# Side-chain replacements in a minibinder against an EfeO-type cupredoxin-like domain

How can a helical binder cover exposed hydrophobic side chains while also satisfying the charges around them? That is the problem posed by this site on an EfeO-type cupredoxin-like domain-containing protein from Hyphomicrobiales. Its loops place phenylalanine, methionine and proline near arginines and aspartates. All structures and outcomes here are computed, and none is an experimental measurement.

Target sequence: MLALALPAYAAGHAVQIKDMKFNPAKLKVAVGDTITFTNGDGDSRRHTATALDGSFDTGRLAMGENTTVKIAAAGKYDFKFMFHPSTTGTVTAK

Starting minibinder, 85 residues: QLNEYLKEVKKVKSAEARANAQQILRSFADYAKGKDPGARKSPFRGRPISEIIEEAEEALEDVKDKPEEAKAIRIMLAYFRRYAQ

Predicted complex (target, then binder):
Amino acid sequence: MLALALPAYAAGHAVQIKDMKFNPAKLKVAVGDTITFTNGDGDSRRHTATALDGSFDTGRLAMGENTTVKIAAAGKYDFKFMFHPSTTGTVTAK
Amino acid sequence: QLNEYLKEVKKVKSAEARANAQQILRSFADYAKGKDPGARKSPFRGRPISEIIEEAEEALEDVKDKPEEAKAIRIMLAYFRRYAQ
């Protein structure tokens, strides 16, 4: 029967926030792509993914919540779980 | 007032926690002074100070087993709480 091969226009990327880490912590994306951040922890801790230059901020994600951000311009975007010194990540968009 | 808190951050022995706190304190101080003259959005824009304090309090709980990370967060909390008054 017909196998549906979906064309990939803008790609969707996923980042899990779990155990105080972004997975993956480093992404290469195309301009126009999206990134979905999901709080993958199994407890009640809320997590953020916040770009320090103000380009995006998921807000506080409760357990299992997600937020999708669109990368509209080329550049390098460092992001972090706010206030946690070692929970960081980077998006490079071309 | 910012310099007082930055002096305390210099005493944090973890280089990573120290650098993170310095970055956040400077960014918050610039935002609080309204020094975003058409440049970049602040990560603090649209967040009431009570929410910022709550986020920092949650982060402190997450790192209670890491004394130098906790110390850095307590210094940031002290600054935010003074600003809220």
């Amino acid at each position: 029967m017909l196998a549906l091969a979906l064309p990939a226009y803008a790609a969707g990327h996923a980042v899990q926030i779990k155990d105080m880490k972004f997975n993956p912590a480093k992404l290469k994306v195309a301009v126009g792509d999206t990134i979905t951040f999901t709080n993958g922890d199994g407890d009640s801790r809320r997590h953020t993914a916040t770009a320090l230059d103000g380009s995006f901020d998921t807000g506080r994600l409760a357990m299992g919540e997600n937020t999708t951000v669109k990368i509209a311009a080329a550049g390098k975007y460092d992001f972090k779980f706010m206030f946690h010194p070692s929970t960081t990540g980077t998006v490079t968009a071309k | 007032q910012l310099n007082e808190y930055l002096k305390e951050v210099k005493k944090v022995k973890s280089a990573e926690a120290r650098a993170n706190a310095q970055q956040i304190l400077r960014s918050f101080a610039d935002y609080a002074k309204g020094k975003d003259p058409g440049a970049r959005k602040s990560p603090f824009r649209g967040r009431p100070i009570s929410e910022i304090i709550e986020e920092a309090e949650e982060a402190l709980e997450d790192v209670k087993d890491k004394p130098e990370e906790a110390k850095a967060i307590r210094i940031m909390l002290a600054y935010f709480r003074r600003y809220a008054q």

At the start, binder I24, E55, A56, M76 and F80 surround target F83. Acidic residues on the binder's third helix pair with target R45, R46 and R60, while binder R40 and R47 reach from a loop to target D53 and D57. Each candidate is built on and compared with the template, the best design so far.

## E51Y and I52M

With E51Y and I52M, predicted affinity is essentially unchanged. Binder Y51 only grazes target R60, as the glutamate does. The flexible M52 rests against target F83, which isoleucine hardly reaches, but the added contact brings no evident gain. The starting design remains the template.

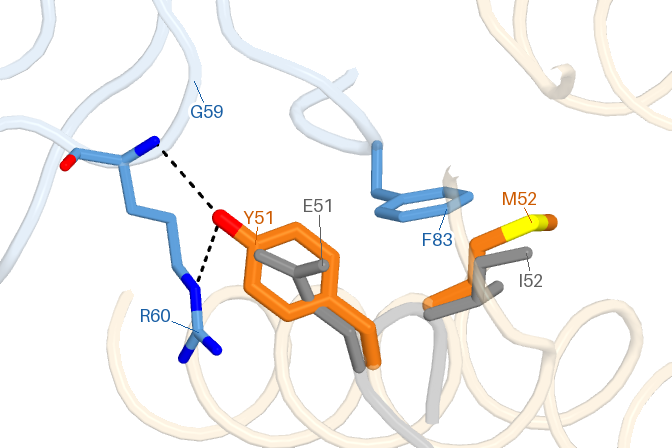
I52M and E51Y near target G59, R60 and F83, with old side chains gray, new ones orange and target residues blue. Each close-up shows one of several predicted models, with close polar atoms joined by dashes; the text counts only contacts that most of the models share.

## E16N and E55M

The candidate carrying E16N and E55M is expected to be a stronger binder. Binder N16 largely gives up the glutamate's packing on target P85 and S86. Binder M55 keeps contact with target R60 and F83 and adds M82, while binder E51 gains a salt bridge to target R60.

Methionine may suit this partly hydrophobic spot better than a carboxylate, though neither replacement is tested alone. Both enter the template.

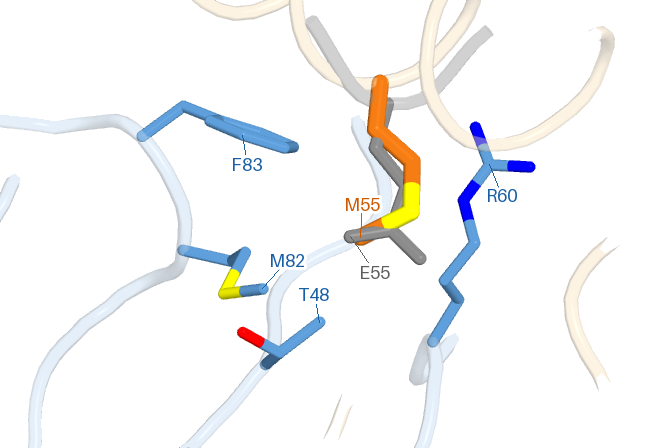
E55M beside target T48, R60, M82 and F83.

## E58A and F80M

Predicted affinity falls sharply with E58A and F80M. In the template, binder E58 forms salt bridges with target R46 and R60, and packs and makes a backbone hydrogen bond at target R45. Alanine keeps none of this. Binder M80 still touches target F83, so the missing carboxylate is the likelier cause.

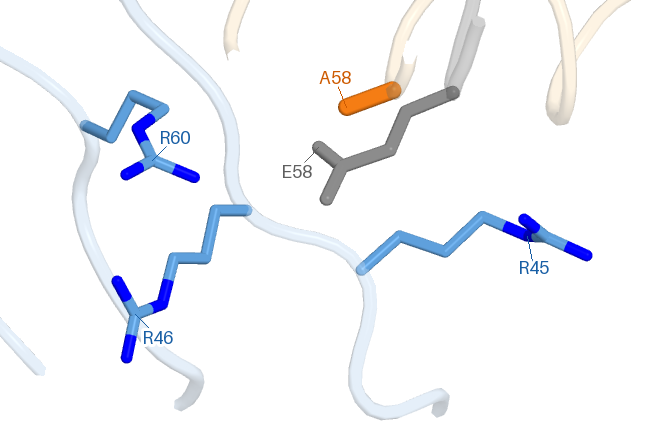
E58A with target R45, R46 and R60.

## I24T and E69T

Together, I24T and E69T are predicted to impair binding severely. In the template, binder I24 lies against target F83, and binder E69 packs on target P85 and hydrogen-bonds to S86. Threonine is more polar than the first and shorter than the second, but the candidate has no reliable placement, so its contacts cannot be read.

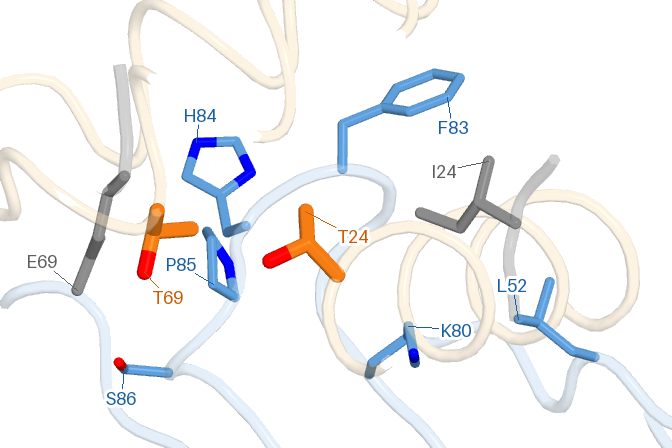
I24T and E69T, overlaid on the earlier design's pose, with target L52, K80, F83, H84, P85 and S86.

## F44L and E69V

F44L with E69V is expected to give a much weaker binder. Binder L44 loses the phenylalanine's contact with target M82, and binder V69 holds neither target P85 nor S86. Both smaller side chains may simply fall short. Polar contacts from binder E51, E54 and D62 are lost too.

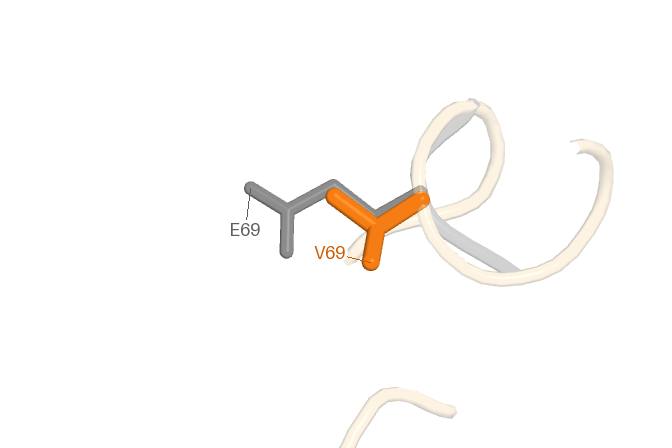
E69V, with the old binder overlaid on the new pose and no target residue near enough to draw.

## E51W and M76F

Introducing E51W and M76F makes predicted affinity fall steeply. Binder W51 trades a salt bridge with target R60 for packing against R60 and M82. Binder F76 touches target F83, as methionine does. Meanwhile, binder P43 and M55 lose hold of target M82, suggesting that the larger rings disturb their neighbours.

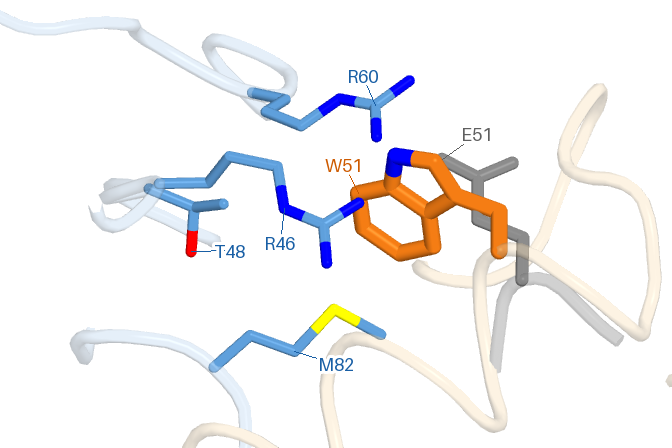
E51W among target R46, T48, R60 and M82.

## A17R and A59H

The pair A17R and A59H is predicted to weaken binding greatly. Binder R17 hydrogen-bonds to target H84 in place of alanine's packing on P85. Binder H59 touches target F81 and F83, whereas alanine touches F83 and H84. The whole binder shifts, perhaps because these close-fitting positions cannot take the extra bulk.

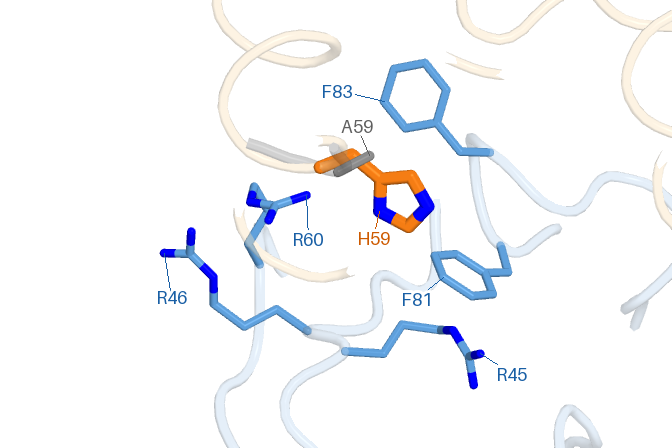
A59H with target R45, R46, R60, F81 and F83, the old binder overlaid on the new pose.

## R40A and D62E

A large fall in predicted affinity follows R40A and D62E. Binder A40 loses arginine's salt bridge with target D53 and its contacts with G54 and S55. Binder E62 keeps the salt bridge with target R45 but lacks aspartate's hydrogen bond to target H84. Keeping a charge does not guarantee keeping its geometry, although either replacement could explain the fall.

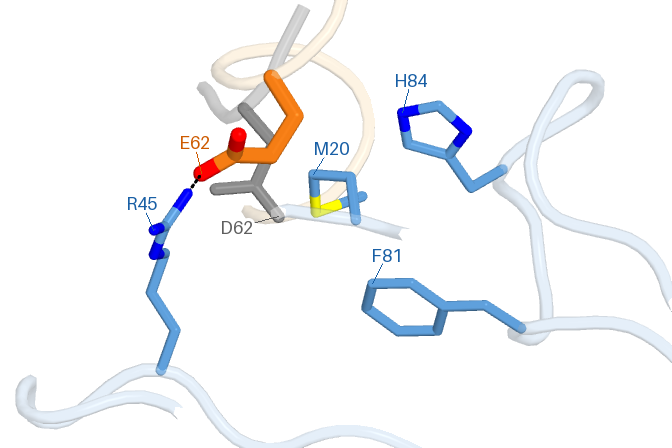
D62E with target M20, R45, F81 and H84.

## R47H and E69M

With R47H and E69M, the candidate is expected to bind far more weakly. Binder H47, shorter and mostly neutral, offers target D57 a hydrogen bond in place of a salt bridge. Binder M69 preserves packing on target P85 but loses the hydrogen bond to S86. Both positions stay in contact, yet their polar interactions are probably poorer.

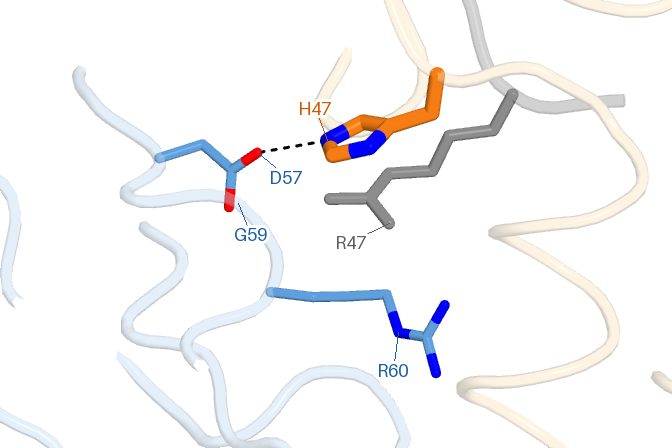
R47H near target D57, G59 and R60.

## E58D and F80M

Predicted affinity drops substantially for E58D with F80M. Binder D58 still pairs with target R60 but loses R45 and R46, plausibly because aspartate is a methylene shorter than glutamate. Binder M80 again touches target F83. Since F80M also accompanies E58A, a cost from removing that ring cannot be excluded.

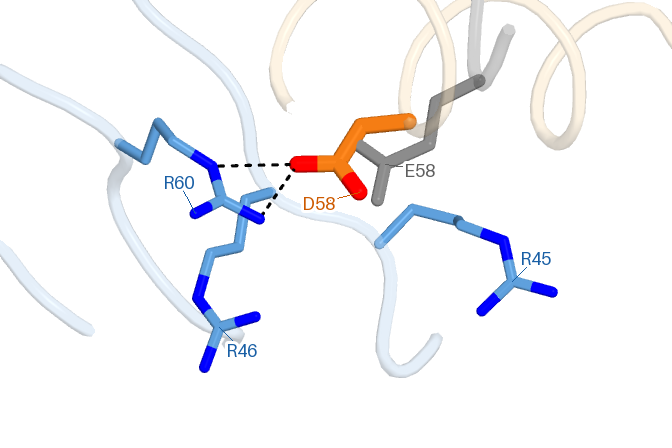
E58D facing target R45, R46 and R60.

## A59L and F80L

A59L and F80L are predicted to impair binding heavily. In the template, binder A59 fits against target F83 and H84, and binder F80 also meets target F83. Leucine might crowd the first position and underfill the second, but no trustworthy pose emerges to check this.

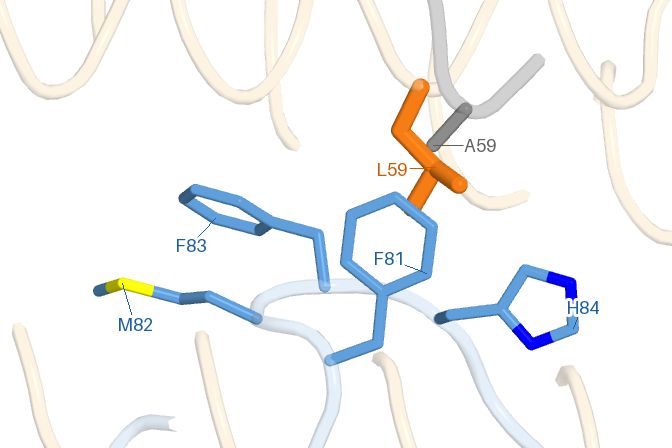
A59L beside target F81, M82, F83 and H84.

## M55F and E58D

Combining M55F with E58D yields a far weaker predicted binder. A rigid ring replaces the flexible binder M55, which lies across target R60, M82 and F83, and the acid at binder position 58 is shortened. The complex is too uncertain to interpret. E58D also fares badly with F80M, so this says little about F55 itself.

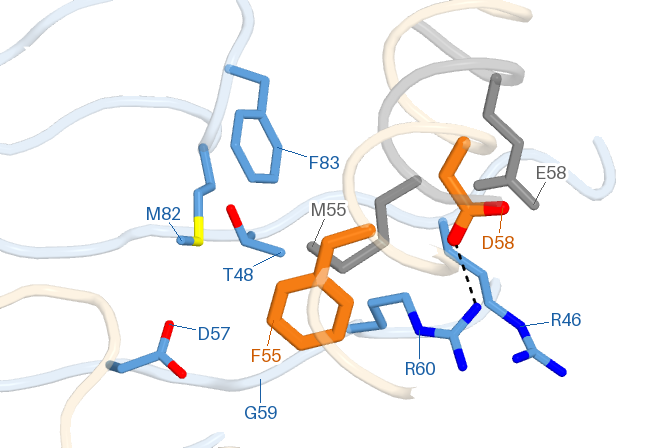
M55F and E58D with target R46, T48, D57, G59, R60, M82 and F83.

## I24V and E58N

Under I24V and E58N, predicted affinity falls a long way. Valine trims the binder side chain that meets target F83, and asparagine removes the charge that pairs with target R46 and R60. The binder cannot be placed with confidence, so these remain chemical expectations.

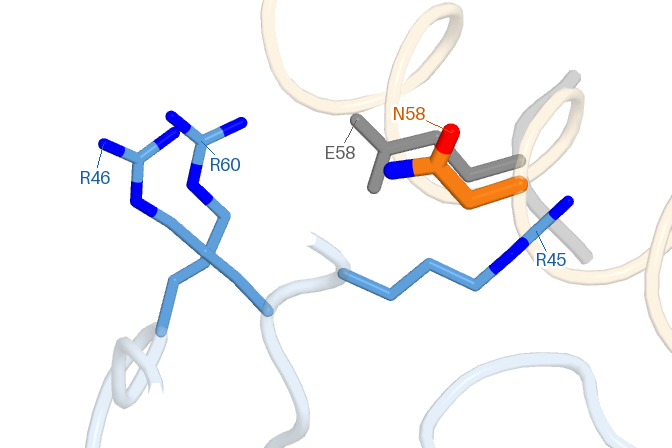
E58N with target R45, R46 and R60.

## E58I and A59D

The E58I and A59D candidate is expected to be a much weaker binder. Binder I58 merely leans on target R60, with no salt bridge. Binder D59 adds a hydrogen bond to the backbone of target F83 but loses alanine's contact with H84. Moving the acid along by one residue does not restore the arginine pairing, and burying it beside a ring may be costly.

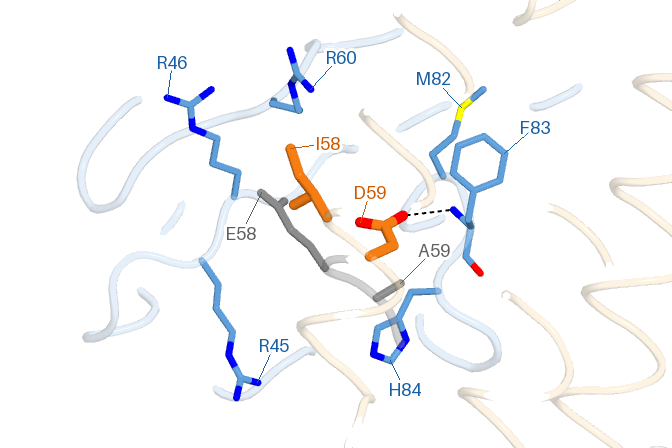
A59D and E58I with target R45, R46, R60, M82, F83 and H84.

## E58N and D62K

E58N with D62K is predicted to impair binding drastically. In the template, binder E58 and D62 between them pair with target R45, R46 and R60. Neutralizing one acid and reversing the other's charge could turn attraction into repulsion, though there is no dependable pose to show it.

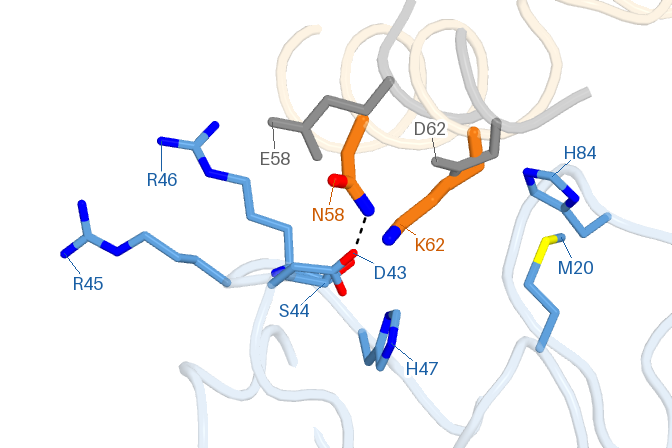
D62K and E58N with target M20, D43, S44, R45, R46, H47 and H84.

## S27D and E61D

Predicted affinity falls with S27D and E61D. Binder D27 loses serine's faint contact with target L52, and binder D61 only brushes target R45, like the glutamate. Binder Q23 and P43 also let go of target L52. A new charge near that leucine may be unwelcome, but such marginal contacts explain little.

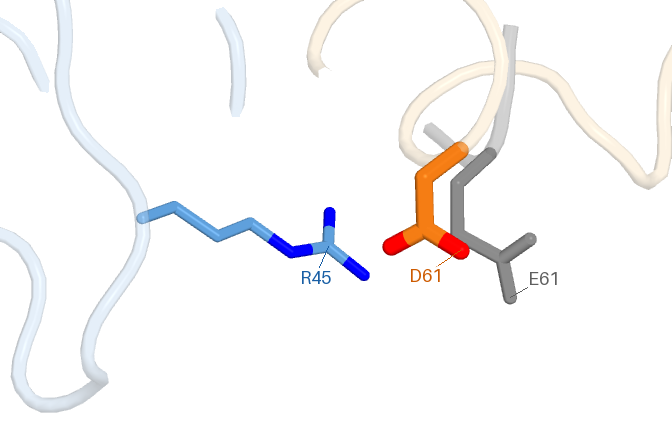
E61D near target R45.

## I24V and R40S

I24V and R40S make for a weaker predicted binder. Binder V24 still touches target F83. Binder S40 loses arginine's hold on target D53, G54 and S55, and nearby binder P43 loses target L52 and M82, suggesting a looser loop. Binder K41 gains contact with target G54, apparently without making up the difference.

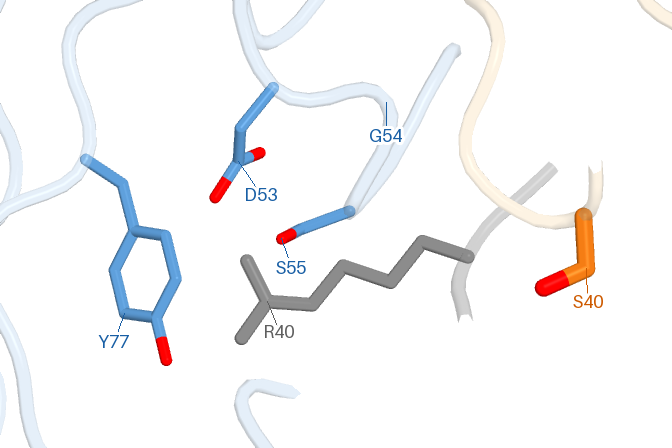
R40S with target D53, G54, S55 and Y77.

## E54H and E58D

With E54H and E58D, predicted affinity is greatly reduced. In the template, binder E54 and E58 each pair with target R46 and R60. H54 scarcely reaches target R60, and D58 keeps only its salt bridge to that residue. Leaving target R46 without these partners is a plausible cause.

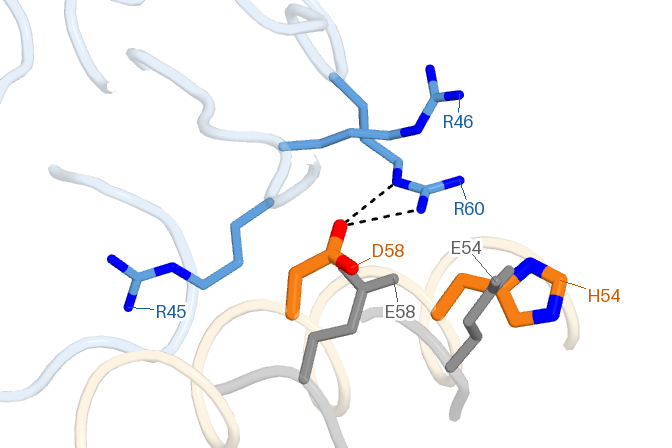
E58D and E54H facing target R45, R46 and R60.

## I24F and M55R

The replacements I24F and M55R are predicted to improve binding. Binder F24 spreads across target K80, M82 and F83, where isoleucine meets only F83. Binder R55 gives up packing on target R60 and M82, keeps F83, and forms a salt bridge with target D57.

Arginine's long chain can lie against a ring while its tip reaches an acid, which may suit this boundary. The pose shifts, and binder N20 gains hydrogen bonds to the backbone of target F83 and H84, so neither replacement can take sole credit. Both enter the template.

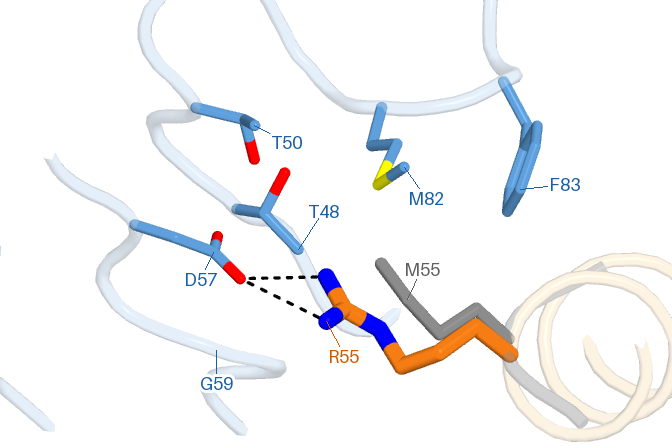
M55R with target T48, T50, D57, G59, M82 and F83, the old binder overlaid on the new pose.

## The resulting design

The best design overall carries E16N, I24F and E55R, the last by way of methionine. It is expected to be a much stronger binder than the start, and its interface is modelled with confidence.

Final sequence: QLNEYLKEVKKVKSANARANAQQFLRSFADYAKGKDPGARKSPFRGRPISEIIERAEEALEDVKDKPEEAKAIRIMLAYFRRYAQ

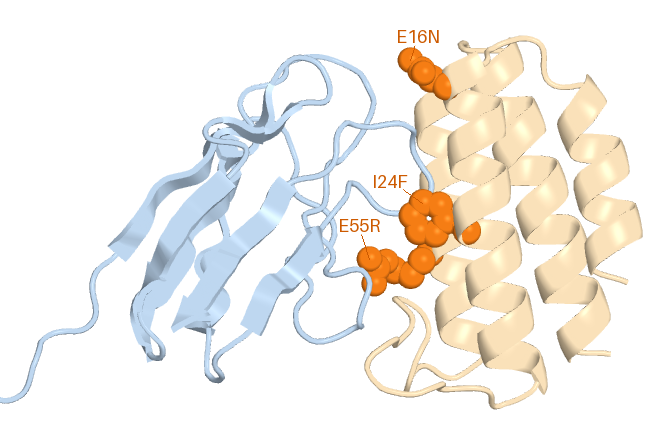
The whole final complex, with the target pale blue, the binder pale orange and side chains that differ from the start as orange spheres.

## What this target wants from a binder

The predictions favor a snug, largely hydrophobic enclosure for target F83, supplied by binder F24, F44, A56, A59, M76, F80 and the chain of R55. The best design has an aromatic ring at binder position 24 and a small alanine at 59. Binder N20 adds hydrogen bonds to target K80 and the neighbouring backbone.

Around this centre, they favor complementary charges with enough reach. Binder R47 and R55 pair with target D57, binder E58 and D62 with target R60, and binder E69 with target R45 while packing on P85. Some of these partners differ from those in the earlier pose, and binder R40 no longer makes steady contact.

The changes to avoid are shortening or neutralizing binder E58, removing the acid at 69 and enlarging A59, since every candidate doing so has much lower predicted affinity. Altering binder D62 or the loop arginines, or shrinking the side chains at 24, 44 and 80, also accompanies predicted losses. Because all replacements come in pairs, the recurring patterns are firmer guides than any single result.